Q: The target is a KTSC domain-containing protein from Streptomyces: MAAVSSVDQATPDTSAAGGVLLHEQVRSSNVRSVGYSPEERVLEVAFHSGGVYRYDNVPADVHRALMRAPSKGGFLARSVKGRYSYRQVSG
The starting nanobody, numbered sequentially, is: EVQLVESGGGLVQAGGSLRLSCAASGFTVSSYLMGWYRQAPGKQRVVVASIYSDGTTHYPDSVKGRFTISRDNAKNTVYLQMNSLKPEDTAVYYCAKDDPSNLHKWHWGQGTQVTVSS

Predicted structure:
């Protein structure tokens, strides 16, 4: 692996999903922020517990539903976990 | 202590079927989201079937109609019935239990190898 993203550098292509996603801060006991790329269909979730996770093949309507959900953690547990494969990308 | 022991893997010809079993101990399978994941060499571990505590199931399009997750609560066991197997289904298959205290963690079994020959 040629580049490490932990020191003052952005890693332009660290994996199959591509580069850094812009995150929105959210009000949630579990989730700190959410990023989404409709072009790549990639959902990225930063948790207050630490760690950033990238979910593959997530439709845009699922992202919109997450952002409208009264409980982001509840939505992730019910509608994302077990449906989309993911990996930790930071943390 | 949570333990998950997969069995039933093996070598099968394309078009064949296998049934995987996941014997669980330390918790009640019907109380948790359970799943089957698979990992081919050099690839990430990906979900192939999930069963939620209410009995609802979910499958990715790549296996839908061919794979069925089920559970036998009396035996505390989760199954994966795999039909119409293809060479691209070749992987190590892992049983997974949801960790409800952590939205991104699972408890994993040791895995069972499935090899589908062309």
């Amino acid at each position: 692996m040629a580049a490490v993203s932990s020191v003052d550098q952005a890693t332009p292509d660290t994996s199959a999903a591509g580069g850094v996603l812009l995150h929105e801060q959210v009000r949630s006991s579990n989730v700190r922020s959410v990023g989404y790329s409709p072009e790549e269909r990639v959902l990225e979730v930063a948790f207050h517990s630490g760690g950033v996770y990238r979910y593959d093949n997530v439709p845009a309507d699922v992202h919109r539903a997450l952002m409208r959900a009264p409980s982001k953690g509840g939505f992730l547990a019910r509608s994302v976990k077990g449906r989309y494969s993911y990996r930790q990308v930071s943390g | 202590e949570v333990q998950l022991v997969e069995s039933g893997g093996g070598l099968v010809q394309a078009g064949g079927s296998l049934r995987l079993s996941c014997a669980a101990s330390g918790f009640t399978v019907s109380s948790y989201l359970m799943g089957w994941y698979r990992q081919a060499p050099g690839k990430q571990r990906v979900v192939v079937a999930s069963i939620y505590s209410d009995g609802t199931t979910h499958y990715p399009d790549s296996v839908k109609g061919r794979f069925t997750i089920s559970r036998d609560n009396a035996k505390n066991t989760v199954y994966l019935q795999m039909n119409s197997l293809k060479p691209e289904d070749t992987a190590v298959y892992y049983c997974a239990k949801d960790d409800p205290s952590n939205l991104h963690k699972w408890h994993w079994g040791q895995g069972t190898q499935v090899t589908v020959s062309s």
How does it sit?

A: Every structure and binding outcome here is computed, and none is measured. CDR3 supplies most contacts. Its L103 and H104 lie against a largely hydrophobic patch around target F47, W106 meets target Y86, and D98 forms a salt bridge with target K81, which also hydrogen-bonds to the loop's backbone. CDR2 and the framework line the target's K81 to S85 loop.

Q: Binder H58 touches target R83, while binder L103 contacts target N30, F47, G73, L76, A77 and K81. H58I with L103Y: gain, loss, or wash?

A: A predicted loss. Isoleucine keeps target R83. Tyrosine hydrogen-bonds to target N30 but gives up L76 and the backbone bond to K81. The ring may fit poorly, though either mutation could be responsible.

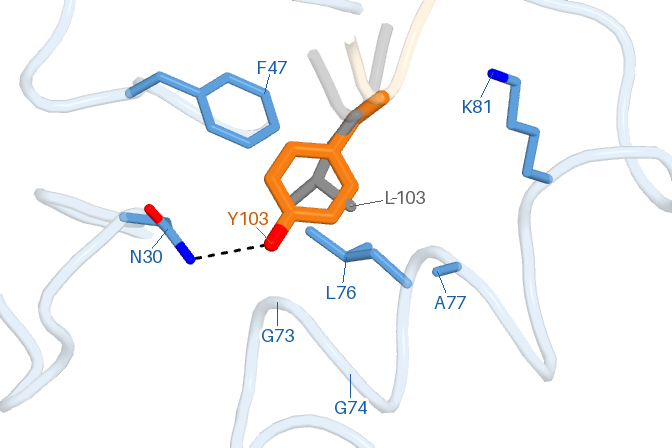
L103Y near target N30, F47 and L76, with the old side chain gray, the new orange and target residues blue. In every panel, a dashed line is a polar contact in that particular model; only those that persist from model to model count as bonds in the text.

Q: Binder L33 rests against target K81. Does L33N improve binding?

A: No, it is a predicted regression. Asparagine only grazes target A77, and binder S50 stops packing against target G82. Leucine probably suits the lysine's hydrocarbon stem better.

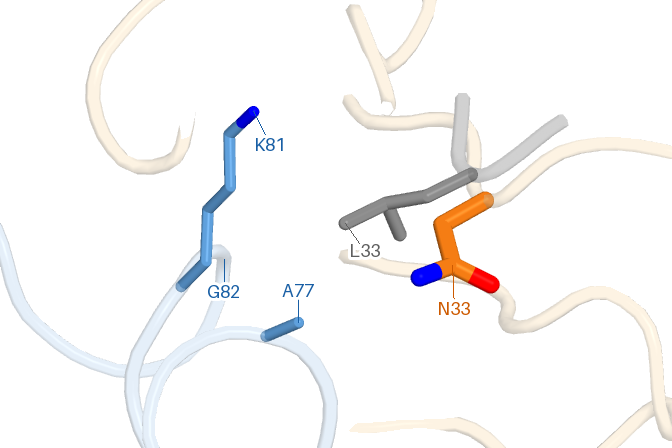
L33N beside target A77, K81 and G82.

Q: Binder L103 occupies the hydrophobic patch, and W106 contacts target K81, G82 and Y86. Does L103Q with W106T change the hold?

A: Yes, the modelled hold loosens. Glutamine moves to target S49, threonine keeps only the bond to target Y86, and CDR3 loses hydrogen bonds to target K81 and Y53. Removing both hydrophobic side chains probably unseats the loop.

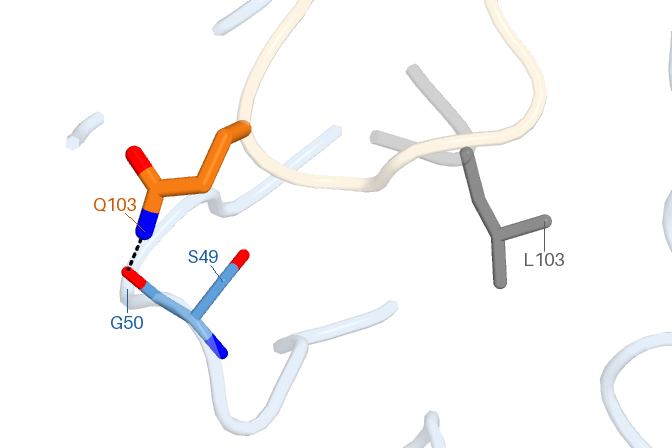
L103Q near target S49 and G50, with the old binder laid onto the new pose.

Q: Binder Y32 has no steady contact, unlike L103 in its patch. How would Y32S with L103T change engagement?

A: Predicted engagement weakens. Serine also lacks a steady contact, and threonine retains only target G73. It may be too short and polar, though Y32S could contribute.

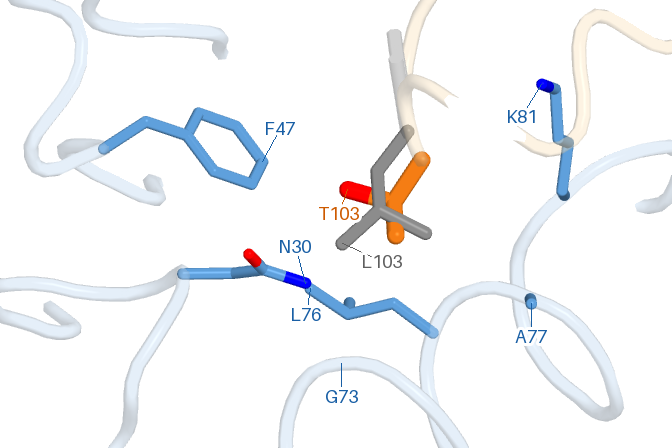
L103T among target F47, G73, L76 and A77.

Q: Binder Y52 hydrogen-bonds to target K81's backbone, and binder K105's backbone bonds to that same lysine. Is Y52L with K105R a gain, loss, or wash?

A: A predicted gain, and this design becomes the parent. Leucine brushes target R78, and arginine keeps the backbone bond. Binder V47 gains target Y84, binder H104 switches its hydrogen bond from target Y53 to Y55, and binder L103 leaves target N30 and G73. This resettling may explain the gain.

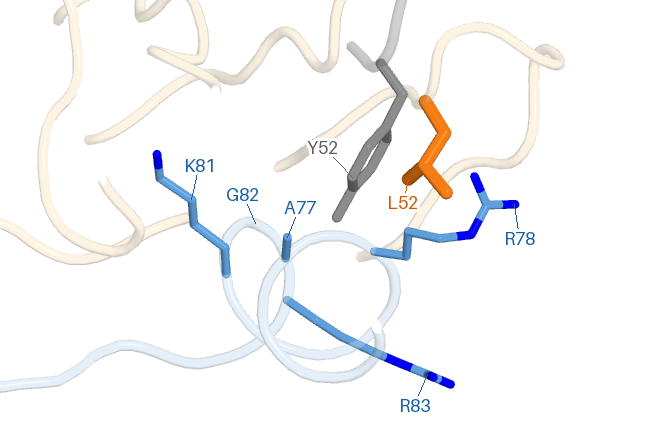
Y52L near target R78, K81 and R83.

Q: Binder L52 grazes target R78, and binder N102's backbone bonds to target K81. Is L52T with N102D an improvement?

A: Yes, a computed improvement, and both carry forward. Threonine has no steady contact, and aspartate keeps the backbone bond. Binder H104 gains packing against target Y55, while binder W106 loses its bond to target Y86. Negative charge may suit this basic surface, but neither mutation is isolated.

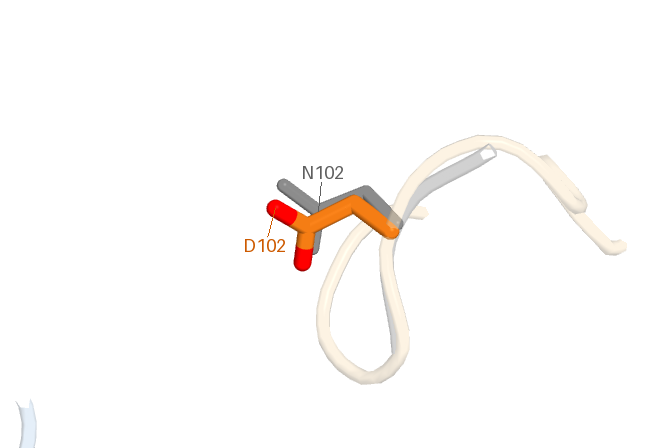
N102D, with no target residue close enough to draw.

Q: Binder H58 lies against target R83, and binder D99's backbone bonds to target K81. With H58L and D99N, does the binder hold differently?

A: Yes, its predicted hold is far weaker. Both contacts persist, and only binder S50's packing against target G82 goes, which explains little. Losing negative charge near the lysine might matter.

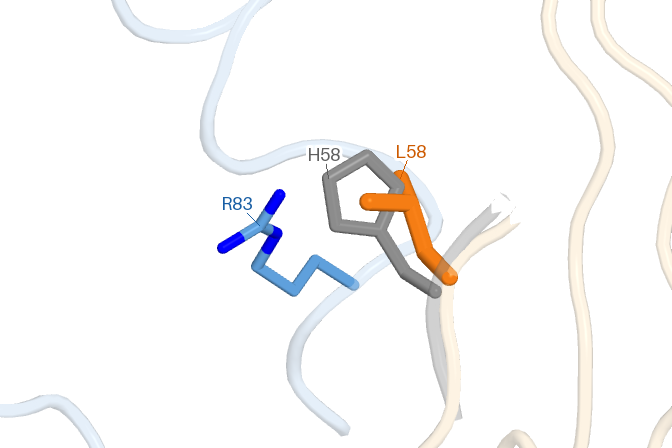
H58L beside target R83.

Q: Binder L103 now touches target F47, L76 and A77, and binder H104 touches target F47, Y53, Y55 and Y86. What does L103I with H104F do to engagement?

A: It greatly weakens modelled engagement. Isoleucine keeps the packing and adds a backbone bond to target K81, but phenylalanine loses target Y55. Its ring cannot hydrogen-bond as histidine's does, a plausible cause.

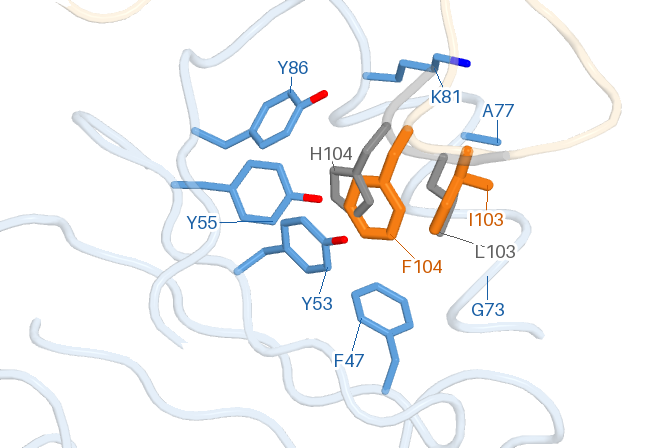
H104F and L103I among target F47, Y53, Y55 and A77.

Q: Binder T52 has no steady partner. T52F: gain, loss, or wash?

A: A predicted gain, making this the parent. Phenylalanine rests against target R83, although binder S50 loses its packing against target G82. The broad ring probably offers the arginine a surface that threonine cannot.

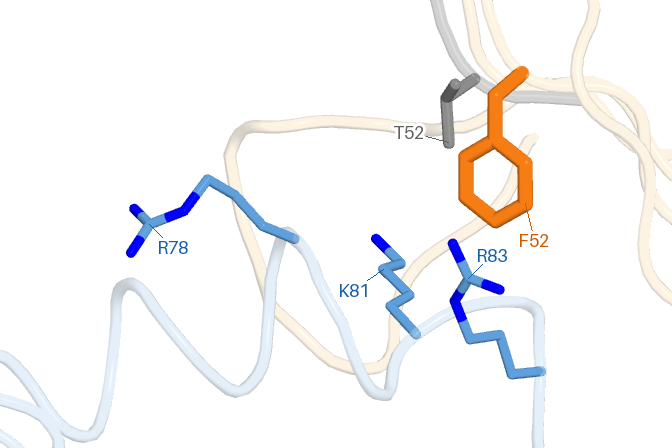
T52F near target R78, K81 and R83.

Q: Binder L103 sits in the hydrophobic patch, and R105 bonds to target K81 through its backbone. Does L103I with R105Y improve binding?

A: No, predicted binding worsens. Both positions keep their contacts, so these leave the loss unexplained.

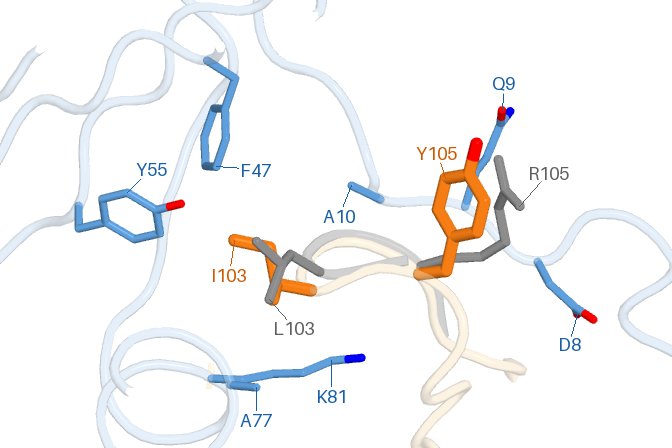
L103I and R105Y with target Q9, F47 and K81, the old binder laid onto the new pose.

Q: Binder H104 nestles among the target's aromatics, hydrogen-bonded to target Y55. Does H104L alter the hold?

A: Yes, it is expected to slacken. Leucine keeps target F47, Y53 and Y86 but loses Y55, while binder L103 regains target N30 and G73. Hydrophobic packing alone apparently cannot replace histidine.

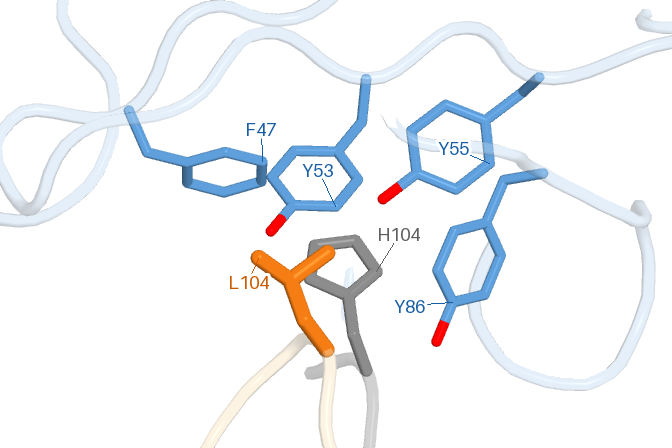
H104L among target F47, Y53, Y55 and Y86.

Q: Binder S50 hydrogen-bonds to target G82's backbone, and binder L103 meets target F47, L76 and A77. How would S50Q with L103Y affect engagement?

A: Predicted engagement falls sharply, with no pose reliable enough to read contacts from. Both replacements are larger, so crowding is possible.

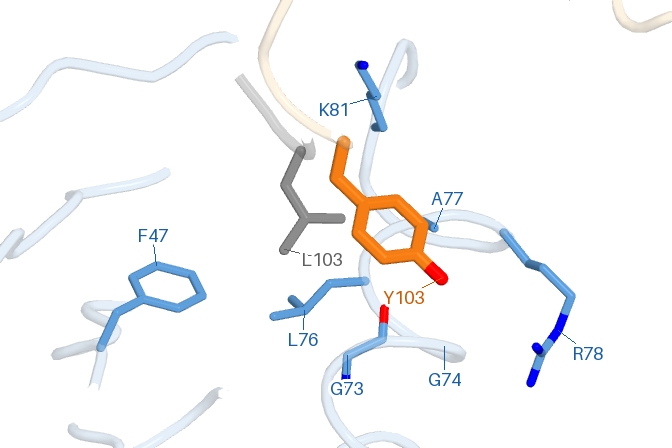
L103Y near target F47, L76 and A77, with the variant laid onto the parent's pose.

Q: Binder L33 now just skims target K81 and G82, and binder S50 bonds to that glycine. Is L33R with S50H a gain, loss, or wash?

A: A large predicted loss. Arginine bonds to the backbone of target A77 and R78, and histidine touches target G82. The pose shifts, and binder V46 and V47 lose their contacts along target Y84 and S85. The added bulk may pry the framework away.

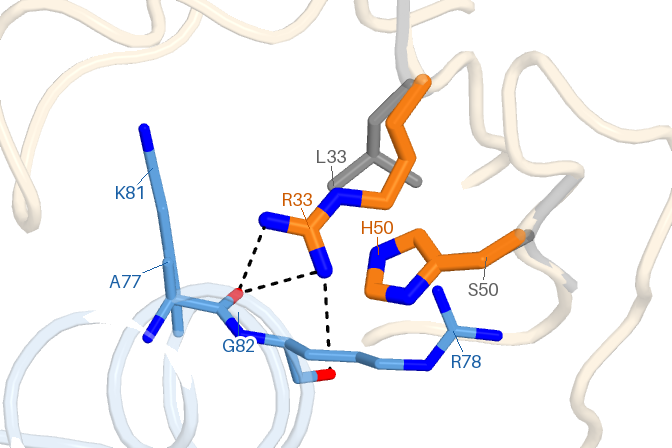
L33R and S50H near target A77, R78 and G82, with the old binder laid onto the new pose.

Q: Binder H104 both packs against and bonds to target Y55 and Y86. Is H104N an improvement?

A: No, it is a large computed regression. Asparagine keeps only target F47 and Y53, and new bonds elsewhere, to target R87 and K81, do not compensate. Polarity without the ring seems insufficient.

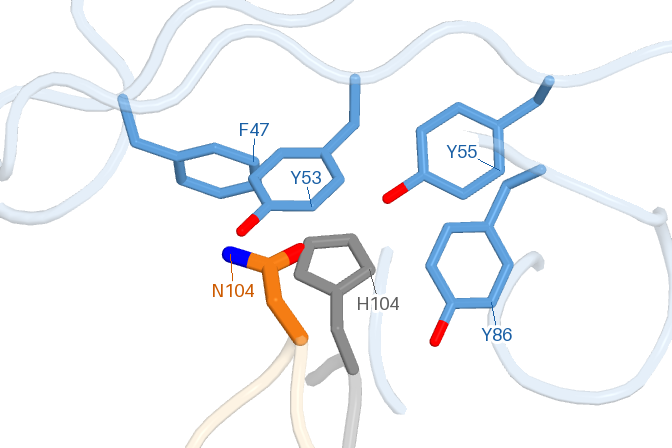
H104N among target F47, Y53, Y55 and Y86.

Q: Binder R105's backbone bonds to target K81. Does reverting it with R105K change the hold?

A: Not really. The prediction is about the same, and the parent keeps arginine. Lysine makes the same backbone bond, though binder V47 loses packing against target S85. This suggests Y52L drove the gain it shared with K105R.

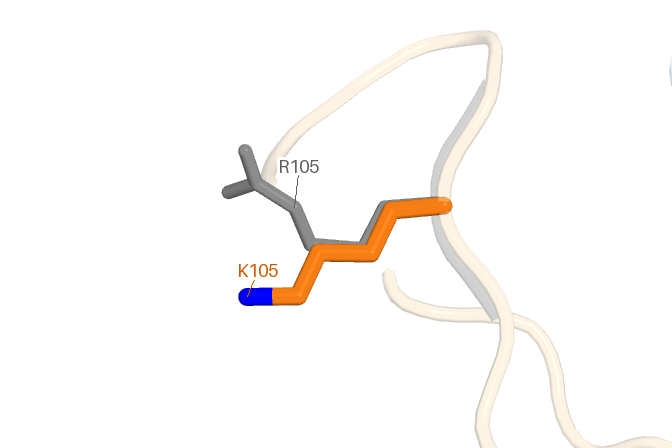
R105K, with no target residue close enough to draw.

Q: Binder L103 and H104 still share target F47, with the histidine bonded to target Y55. How does L103I with H104F change engagement now that the parent has F52?

A: Predicted engagement is again far weaker. Isoleucine keeps its contacts, while phenylalanine loses target Y55. That echoes H104L and points to the missing histidine.

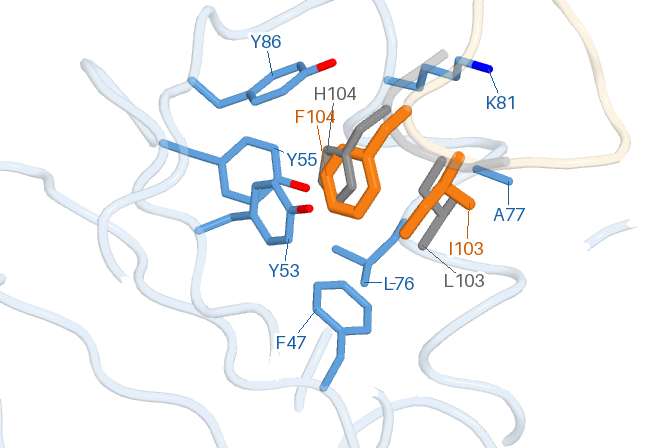
H104F and L103I among target F47, Y55, L76 and Y86.

Q: Binder L33 grazes target K81 and G82, and binder H104 sits in the aromatic cluster. L33Y with H104F: gain, loss, or wash?

A: A large predicted loss. No trustworthy pose emerges, so contacts cannot explain it, though the other H104F designs fare similarly.

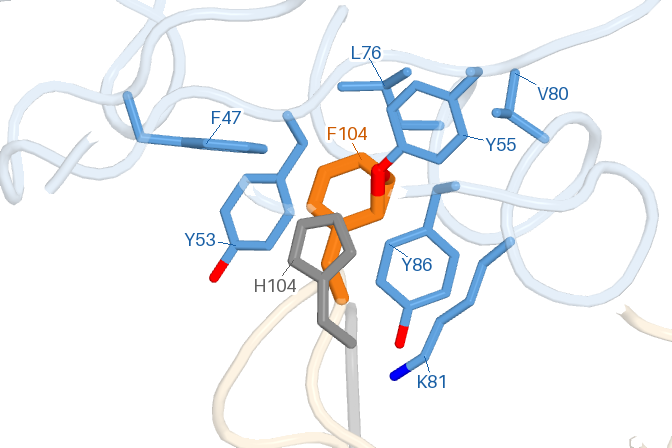
H104F near target F47, Y53, Y55 and Y86.

Q: Which design comes out best overall?

A: The one carrying Y52F, N102D and K105R, which has a confidently modelled interface and is predicted to bind far better than the start: EVQLVESGGGLVQAGGSLRLSCAASGFTVSSYLMGWYRQAPGKQRVVVASIFSDGTTHYPDSVKGRFTISRDNAKNTVYLQMNSLKPEDTAVYYCAKDDPSDLHRWHWGQGTQVTVSS

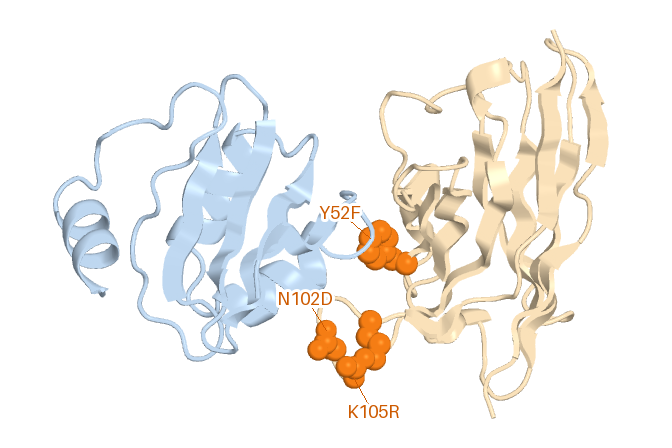
The final complex, with the target pale blue, the binder pale orange and side chains that differ from the start as orange spheres.

Q: What does this target want from a binder?

A: The predictions favor leucine at binder 103 against target F47, L76 and A77, and histidine at 104, whose ring both packs among aromatics and hydrogen-bonds to target Y55. Target K81 seems to suit an acidic CDR3 that offers backbone bonds, with binder D98 as its salt-bridge partner and W106 alongside. Phenylalanine is favored at binder 52, joining H58 against target R83, while binder 105 accepts lysine or arginine.

They also favor keeping binder L33 and the small S50, with V46 and V47 against target S85. They disfavor replacing binder H104 or putting asparagine at 33. On evidence from paired mutations only, they also discourage replacing L103, enlarging 33 and 50, or losing H58 together with D99.